# Designing a minibinder for a threonyl-tRNA synthetase editing domain

The target is a bacterial threonyl-tRNA synthetase editing domain-containing protein.

Target sequence: MRFGQTPPDSPAKQDFCQWMAAMKMLMLHSHDYWLKPYERNLENADPDAAIISCRDALVALIHVERSDEELPGTVTTKALKNIKWLARKIGAKMIVLHSFAHLSTSRGEPEIAEQIIRNMATRLAASGFAVQITPFGYFNEFKIHVAGPSLAKVFIDI

Starting minibinder: QFVFLRPTEEEKKRYKAAYPEIKKIFDKKGPDNEEQRQFLEDIDNGEGPAPPPESVQDLLNMFDDLTEDEAKEILEKIKSQ

The predicted pose of the binder on its target:
Amino acid sequence: MRFGQTPPDSPAKQDFCQWMAAMKMLMLHSHDYWLKPYERNLENADPDAAIISCRDALVALIHVERSDEELPGTVTTKALKNIKWLARKIGAKMIVLHSFAHLSTSRGEPEIAEQIIRNMATRLAASGFAVQITPFGYFNEFKIHVAGPSLAKVFIDI
Amino acid sequence: QFVFLRPTEEEKKRYKAAYPEIKKIFDKKGPDNEEQRQFLEDIDNGEGPAPPPESVQDLLNMFDDLTEDEAKEILEKIKSQ
């Protein structure tokens, strides 16, 4: 095995992982949001999961990538900056974290995606927002009435 | 239609050129936090902040504890590049 004179992969490893980190968020300013747990798909899903309904919320549709598991604190901080910026810009005080973690076909850990989302909720609540999280381990039925302004539909990859 | 929150390559260069002055502003502010550290790291590594701040209010919206004077100074250093 040959090791070159350039820095070893170790110093670039964190930069490389950051390039691979690609949590995706679609943030929607919603007039009305309704979500119903439809079909349980994880054994540890909360059997008492309830309908979520709220008005005038920022709904963040979040897809956690497997690579996010390597730098969860970094990904969380970057995501929250964008959520807070948009929520404050549009005047929304309610945040809905709508997780797509169970939609991944990867062999990653849904529990890690859940931990990231729960940490996001904790930090957003500490910043003064009301926060709701969609139930984990369910396929969900939902409606989102998205507002008309251009900033009502914002996409970012972290 | 989607709005995308990524800085242009020109904006990334401008932010990176402003890095030493932005760091000075945060250093004067007091103990740093994860938000400030990650913002500086994104600038230093060439990614630039996302969303790219276009106004003082944008900066105030991104941080829990940034003052208006600090945000004005940061934005001024970025725009002077």

Every structure and binding effect here is computed, and none is measured.

## Helix 3 and the loop after it

What happens with D64L, given that the binder's D64 forms salt bridges with target K84 and R88 and a hydrogen bond to S127? Predicted affinity falls sharply, and the model finds no reliable placement for the binder. Leucine has neither charge nor hydrogen-bonding groups in its side chain, so it probably leaves this basic patch without a partner.

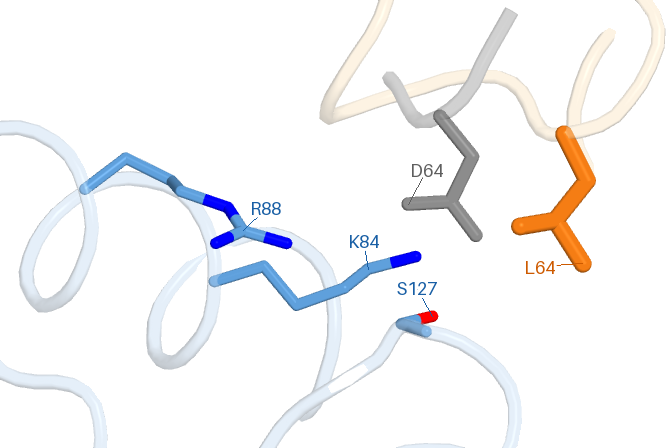
D64L, with the old side chain in gray, the new one in orange, and target K84, R88 and S127 in blue. These views use one predicted model apiece and draw its polar contacts as dashes; the text follows the consensus of the predictions, so the two can differ.

Binder M62, in helix 3, rests against target K81 and W85, so how does M62V fare? The variant is less likely to bind, by the model. Valine keeps those neighbors and adds a backbone hydrogen bond to K84, but its short, branched side chain may fill the space less well and suit a helix poorly.

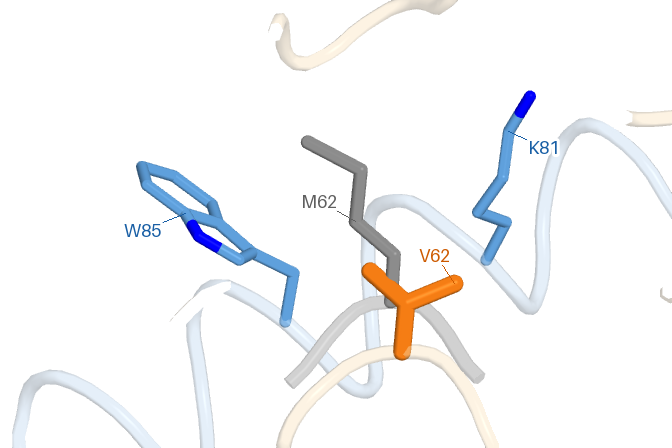
M62V beside target K81 and W85.

What about D64H, which offers a polar ring to aspartate's partners K84, R88 and S127? It underperforms badly in silico, with no trustworthy bound arrangement. Histidine can form hydrogen bonds but is mostly neutral, so the negative charge is probably what matters.

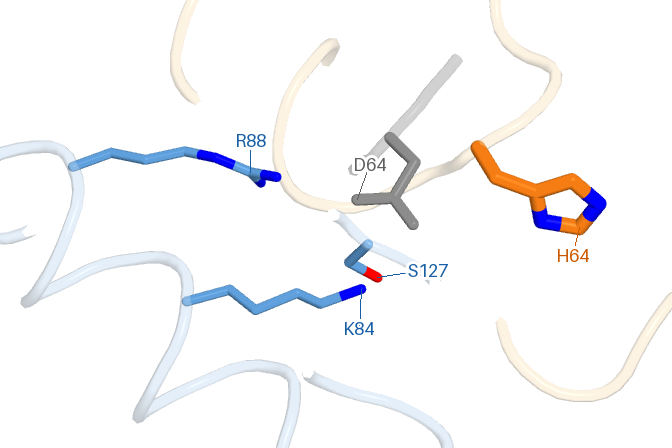
D64H with target K84, R88 and S127.

## The N-terminal segment

Binder V3 touches target S150 and pairs its backbone with K153 and F155; what does V3S do? Predicted affinity hardly moves, and valine stays. Serine preserves the pairing, hydrogen bonds to the S150 backbone and touches V154, suggesting that the main chain does most of the work here.

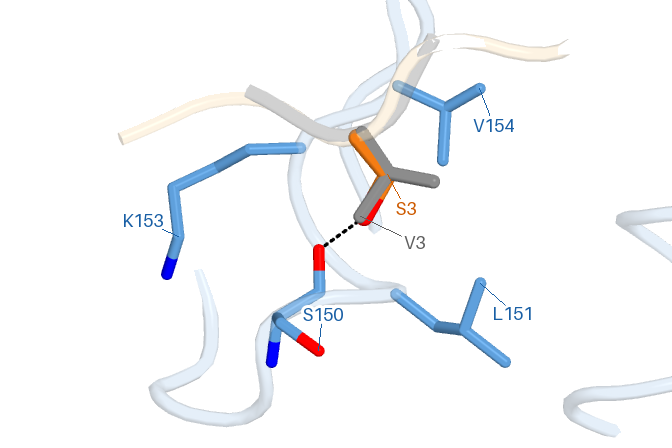
V3S near target S150, L151, K153 and V154.

And F2W, which enlarges a binder ring lying against target L26 and K153? It performs about equally in silico and is not kept. Tryptophan touches L26 but no longer K153, so the extra bulk seems to add nothing.

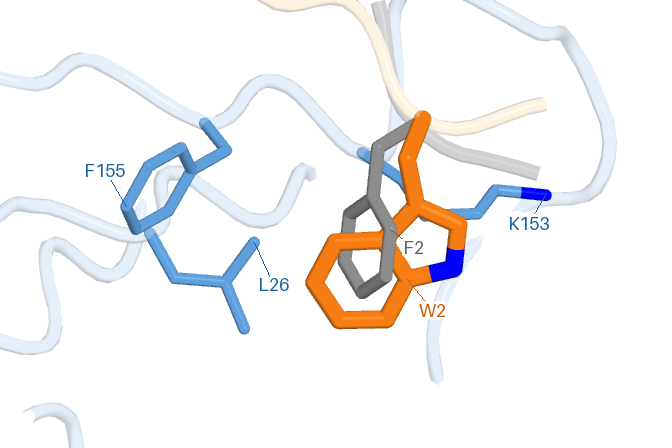
F2W with target L26, K153 and F155.

## Helix 3 beside W85 and R88

Binder N61 lies against target W85 and R88, with a backbone hydrogen bond to R88. How does N61E do? It is predicted to diminish binding greatly, and the model cannot place the binder with confidence. An acid looks reasonable beside arginine, and no dependable contacts remain to explain the result.

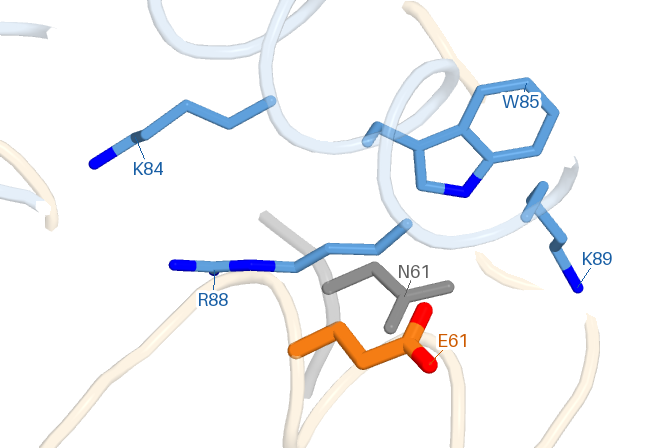
N61E among target K84, W85, R88 and K89.

## The binder's body, away from the target

Binder Y19, in helix 1, makes no lasting contact with the target. What follows from Y19K? Predicted affinity rises, and this variant becomes the best design so far. Lysine makes no lasting contact either, and the salt bridge from binder E34 to target R123 disappears. The contacts don't explain the gain, which may come from within the binder's fold.

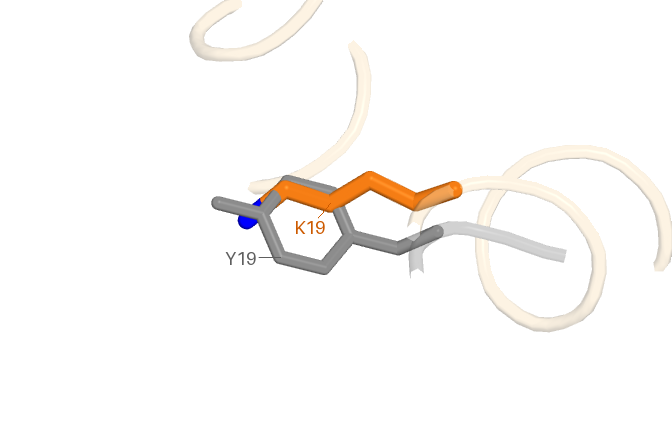
Y19K, with no target residue close enough to draw.

What if loop mutation P53V is paired with V56A in helix 3, where neither original residue steadily touches the target? The pair outperforms the best design so far in silico and is carried forward. Both positions remain out of contact, while binder A50 loses its backbone hydrogen bond to target K81. Alanine generally suits helices better than valine, but neither mutation can be credited alone.

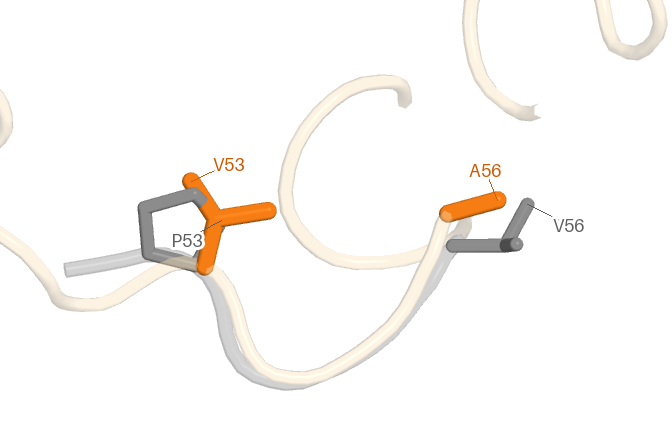
P53V and V56A, with no target residue in drawing range.

Loop residue D32 and E41 in helix 2 also lack steady target contacts, so how do D32E and E41K fare together? By the model, this variant is far less likely to bind. The binder shifts on the target, although neither new side chain settles against it.

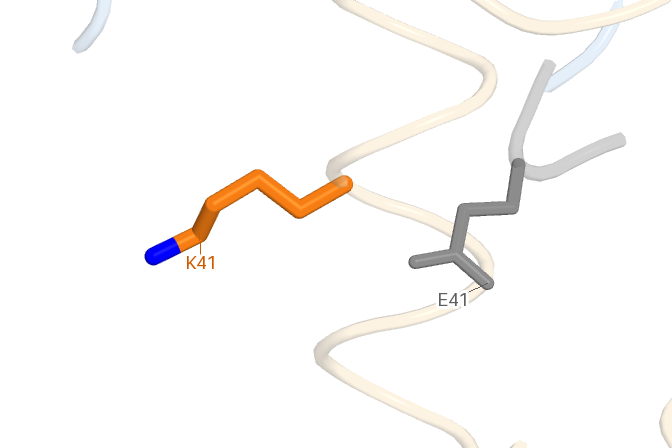
E41K, with the old binder laid onto the new pose and no target residue near enough to show.

Then what does D32E do alone, lengthening that noncontacting side chain without changing its charge? Predicted affinity drops steeply, and the binder's position becomes uncertain. This mutation is enough for a large loss, leaving the effect of E41K unknown. Perhaps the shorter aspartate shapes the loop leading into helix 2.

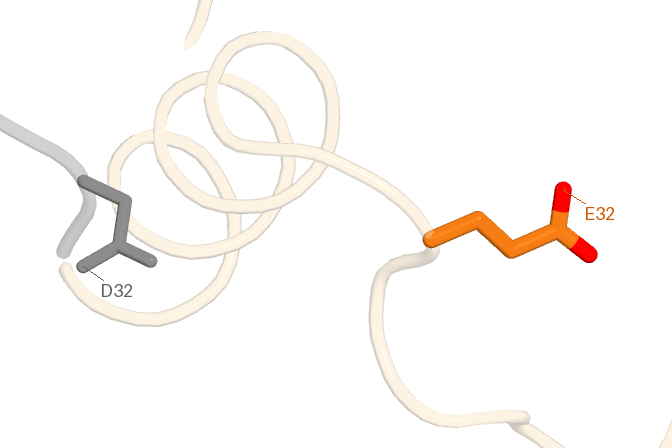
D32E laid onto the earlier design's pose, with no target residue close enough to draw.

## Helices 2 and 3 along the target's helical face

Binder Q36, in helix 2, has no steady partner on the target. What comes of Q36I? It is predicted to boost binding and joins the best design so far. Isoleucine stays off the target, but binder F63 gains a backbone hydrogen bond to target R88. The hydrophobic side chain may improve the binder's internal packing and so help position that loop.

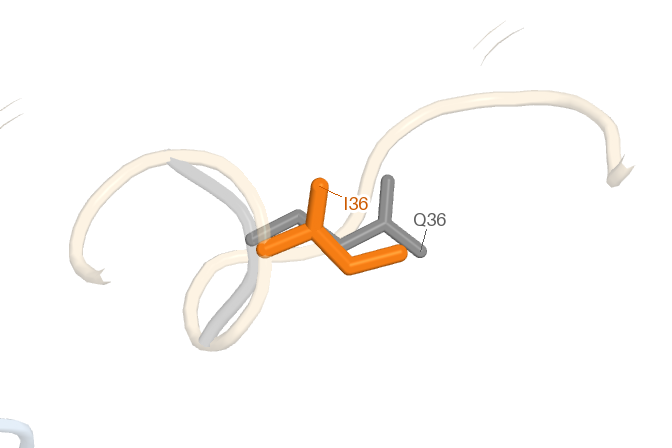
Q36I, with no target residue in drawing range.

Binder Q38 lies against target T77 and K78, while D64 engages K84, R88 and S127. What happens with Q38L and D64F together? The variant underperforms by a wide margin in silico. Leucine keeps T77 and K78 and adds T74, but phenylalanine only grazes K84. Binder A50 regains its hydrogen bond to K81, while E47 loses its salt bridge to K78, P52 its contact with W85, and F63 its hydrogen bond to R88. The earlier mutations at 64 make D64F the suspect, though the pair cannot be separated.

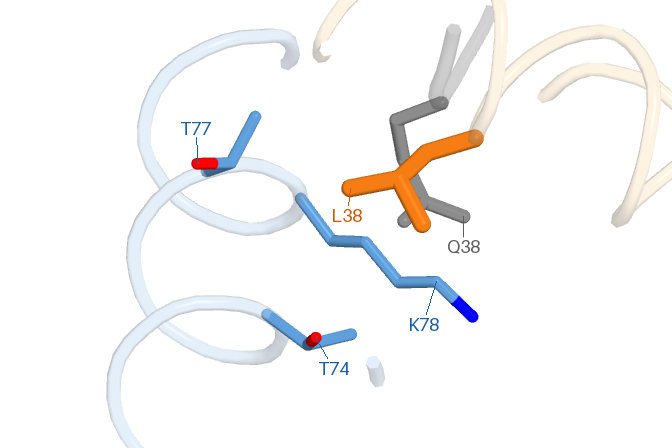
Q38L beside target T74, T77 and K78.

Binder L60, in helix 3, just brushes target R88, so what does L60A change? Predicted affinity falls. Alanine has no lasting target contact; so little is lost at the interface that leucine may matter more for supporting the binder's own structure.

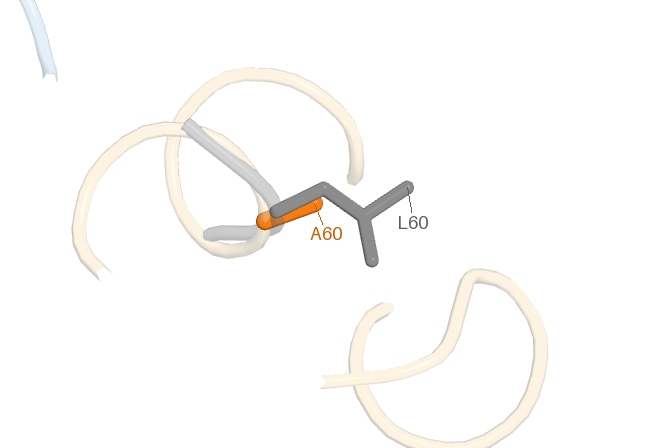
L60A, with no target residue near enough to show.

What about D58N, where the binder's aspartate hydrogen bonds to target W85 and forms a salt bridge with K89? The model rates this variant less likely to bind. Asparagine hydrogen bonds to both and packs against W85, but apparently that cannot replace the attraction between opposite charges.

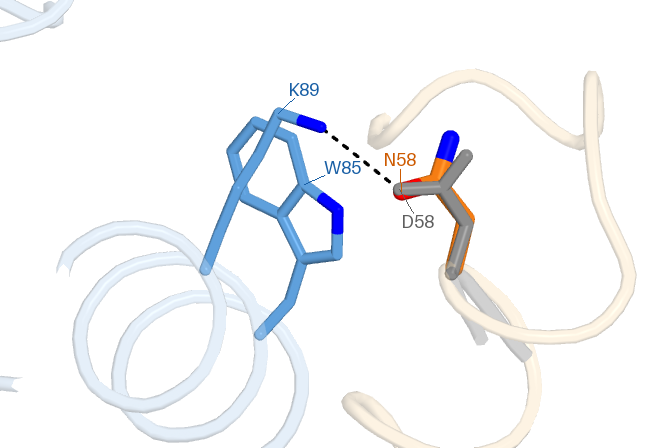
D58N with target W85 and K89.

Binder E35, in helix 2, forms a salt bridge with target K84; how does E35Q compare? It is predicted to diminish binding. The salt bridge becomes a neutral hydrogen bond, and since the shape barely changes, the missing charge is the likely cause.

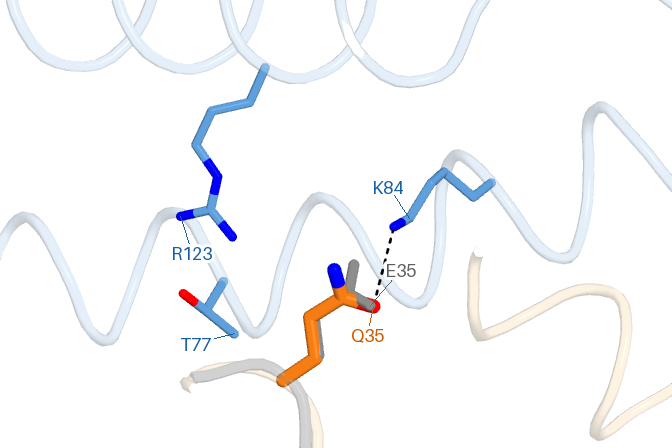
E35Q near target T77, K84 and R123.

In the best design so far, N61 touches target W85 and R88 and makes backbone hydrogen bonds to both. What does N61E do in this setting? Predicted affinity falls, though less steeply than before. Glutamate keeps those contacts and adds packing and a salt bridge with K89, while binder P52 loses contact with W85. The new bridge may not repay the cost of crowding another acid near binder D58 and D64.

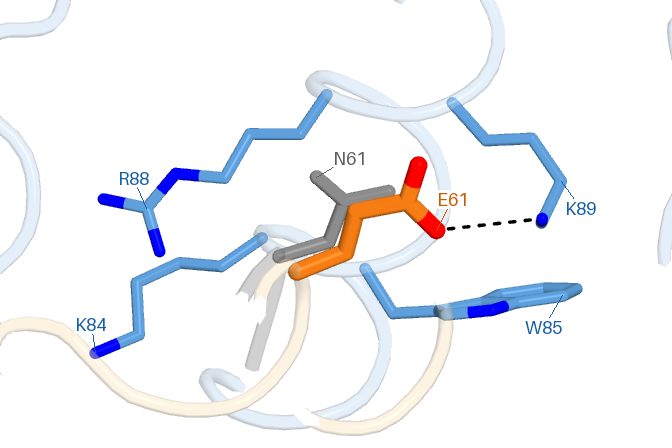
N61E in the updated binder, with target K84, W85, R88 and K89.

And N61W, which brings a large neutral ring to that same spot on W85 and R88? Predicted affinity is essentially unchanged, so asparagine stays. Tryptophan extends the packing to K89, but the backbone hydrogen bond to W85 goes. So do the D58 salt bridge to K89, the F63 hydrogen bond to R88 and the packing of D64 on S127. Gains and losses seem to cancel.

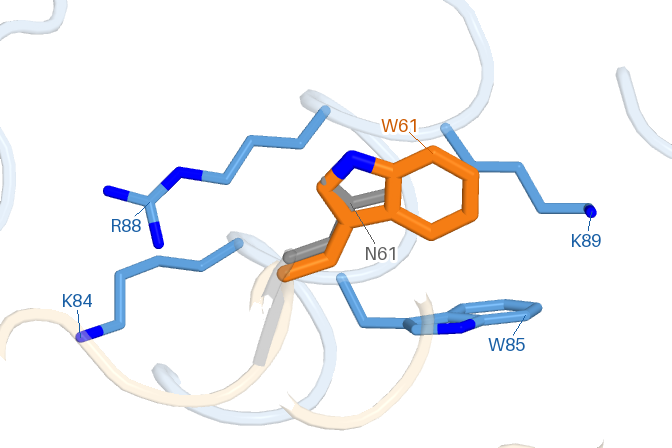
N61W among target K84, W85, R88 and K89.

## The loop before helix 3

Binder P51 sits against target N82 and W85, so what does P51M bring? The variant is about as likely to bind, by the model, and is not adopted. Methionine touches the same residues, while neighboring P52 loses W85. Either nonpolar side chain appears able to cover this surface.

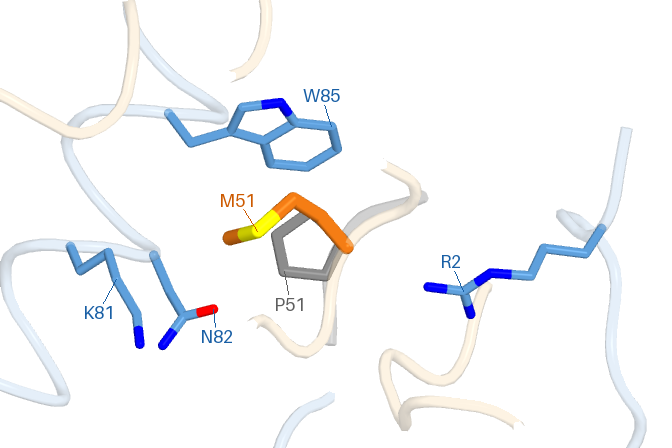
P51M with target R2, K81, N82 and W85.

## What this target wants

The best design overall carries Y19K, P53V, V56A and Q36I, and it far outperforms the start in silico, with a confidently modelled interface.

Final minibinder: QFVFLRPTEEEKKRYKAAKPEIKKIFDKKGPDNEEIRQFLEDIDNGEGPAPPVESAQDLLNMFDDLTEDEAKEILEKIKSQ

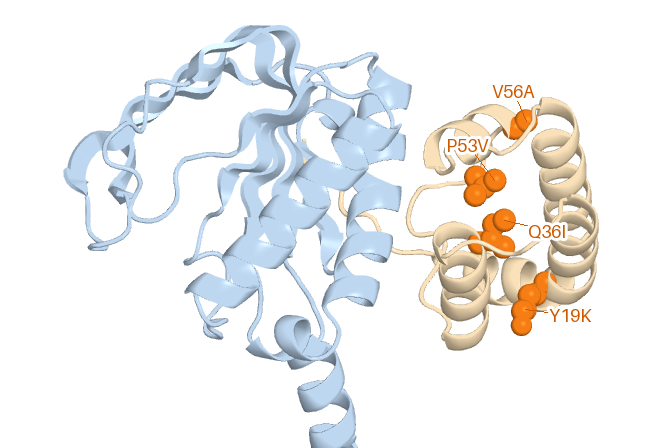
The final complex, with the target in pale blue, the binder in pale orange, and side chains that differ from the start as orange spheres.

The predictions favor acids facing the target's basic helical surface: binder D64 for K84 and R88, E35 for K84, and D58 for K89. Binder D42 pairs with K78 and K81, and E47 with K78, though neither was varied. Target W85 is covered by binder L5, P51, P52, N61 and M62. Methionine is preferred to valine at 62, while 61 accepts neutral asparagine or tryptophan and 51 accepts proline or methionine.

At the N-terminus, the modelled binder pairs its backbone at V3 and L5 with the target strand at K153 and F155, and binder R6 meets target D157. Position 2 takes either aromatic tried, and position 3 takes valine or serine.

The predictions argue against removing the charge at 35, 58 or 64, adding an acid at 61, trimming L60, or lengthening D32. They favor preserving the contacting side chains and tuning the structure behind them, since every retained mutation lies at a position with no steady target contact.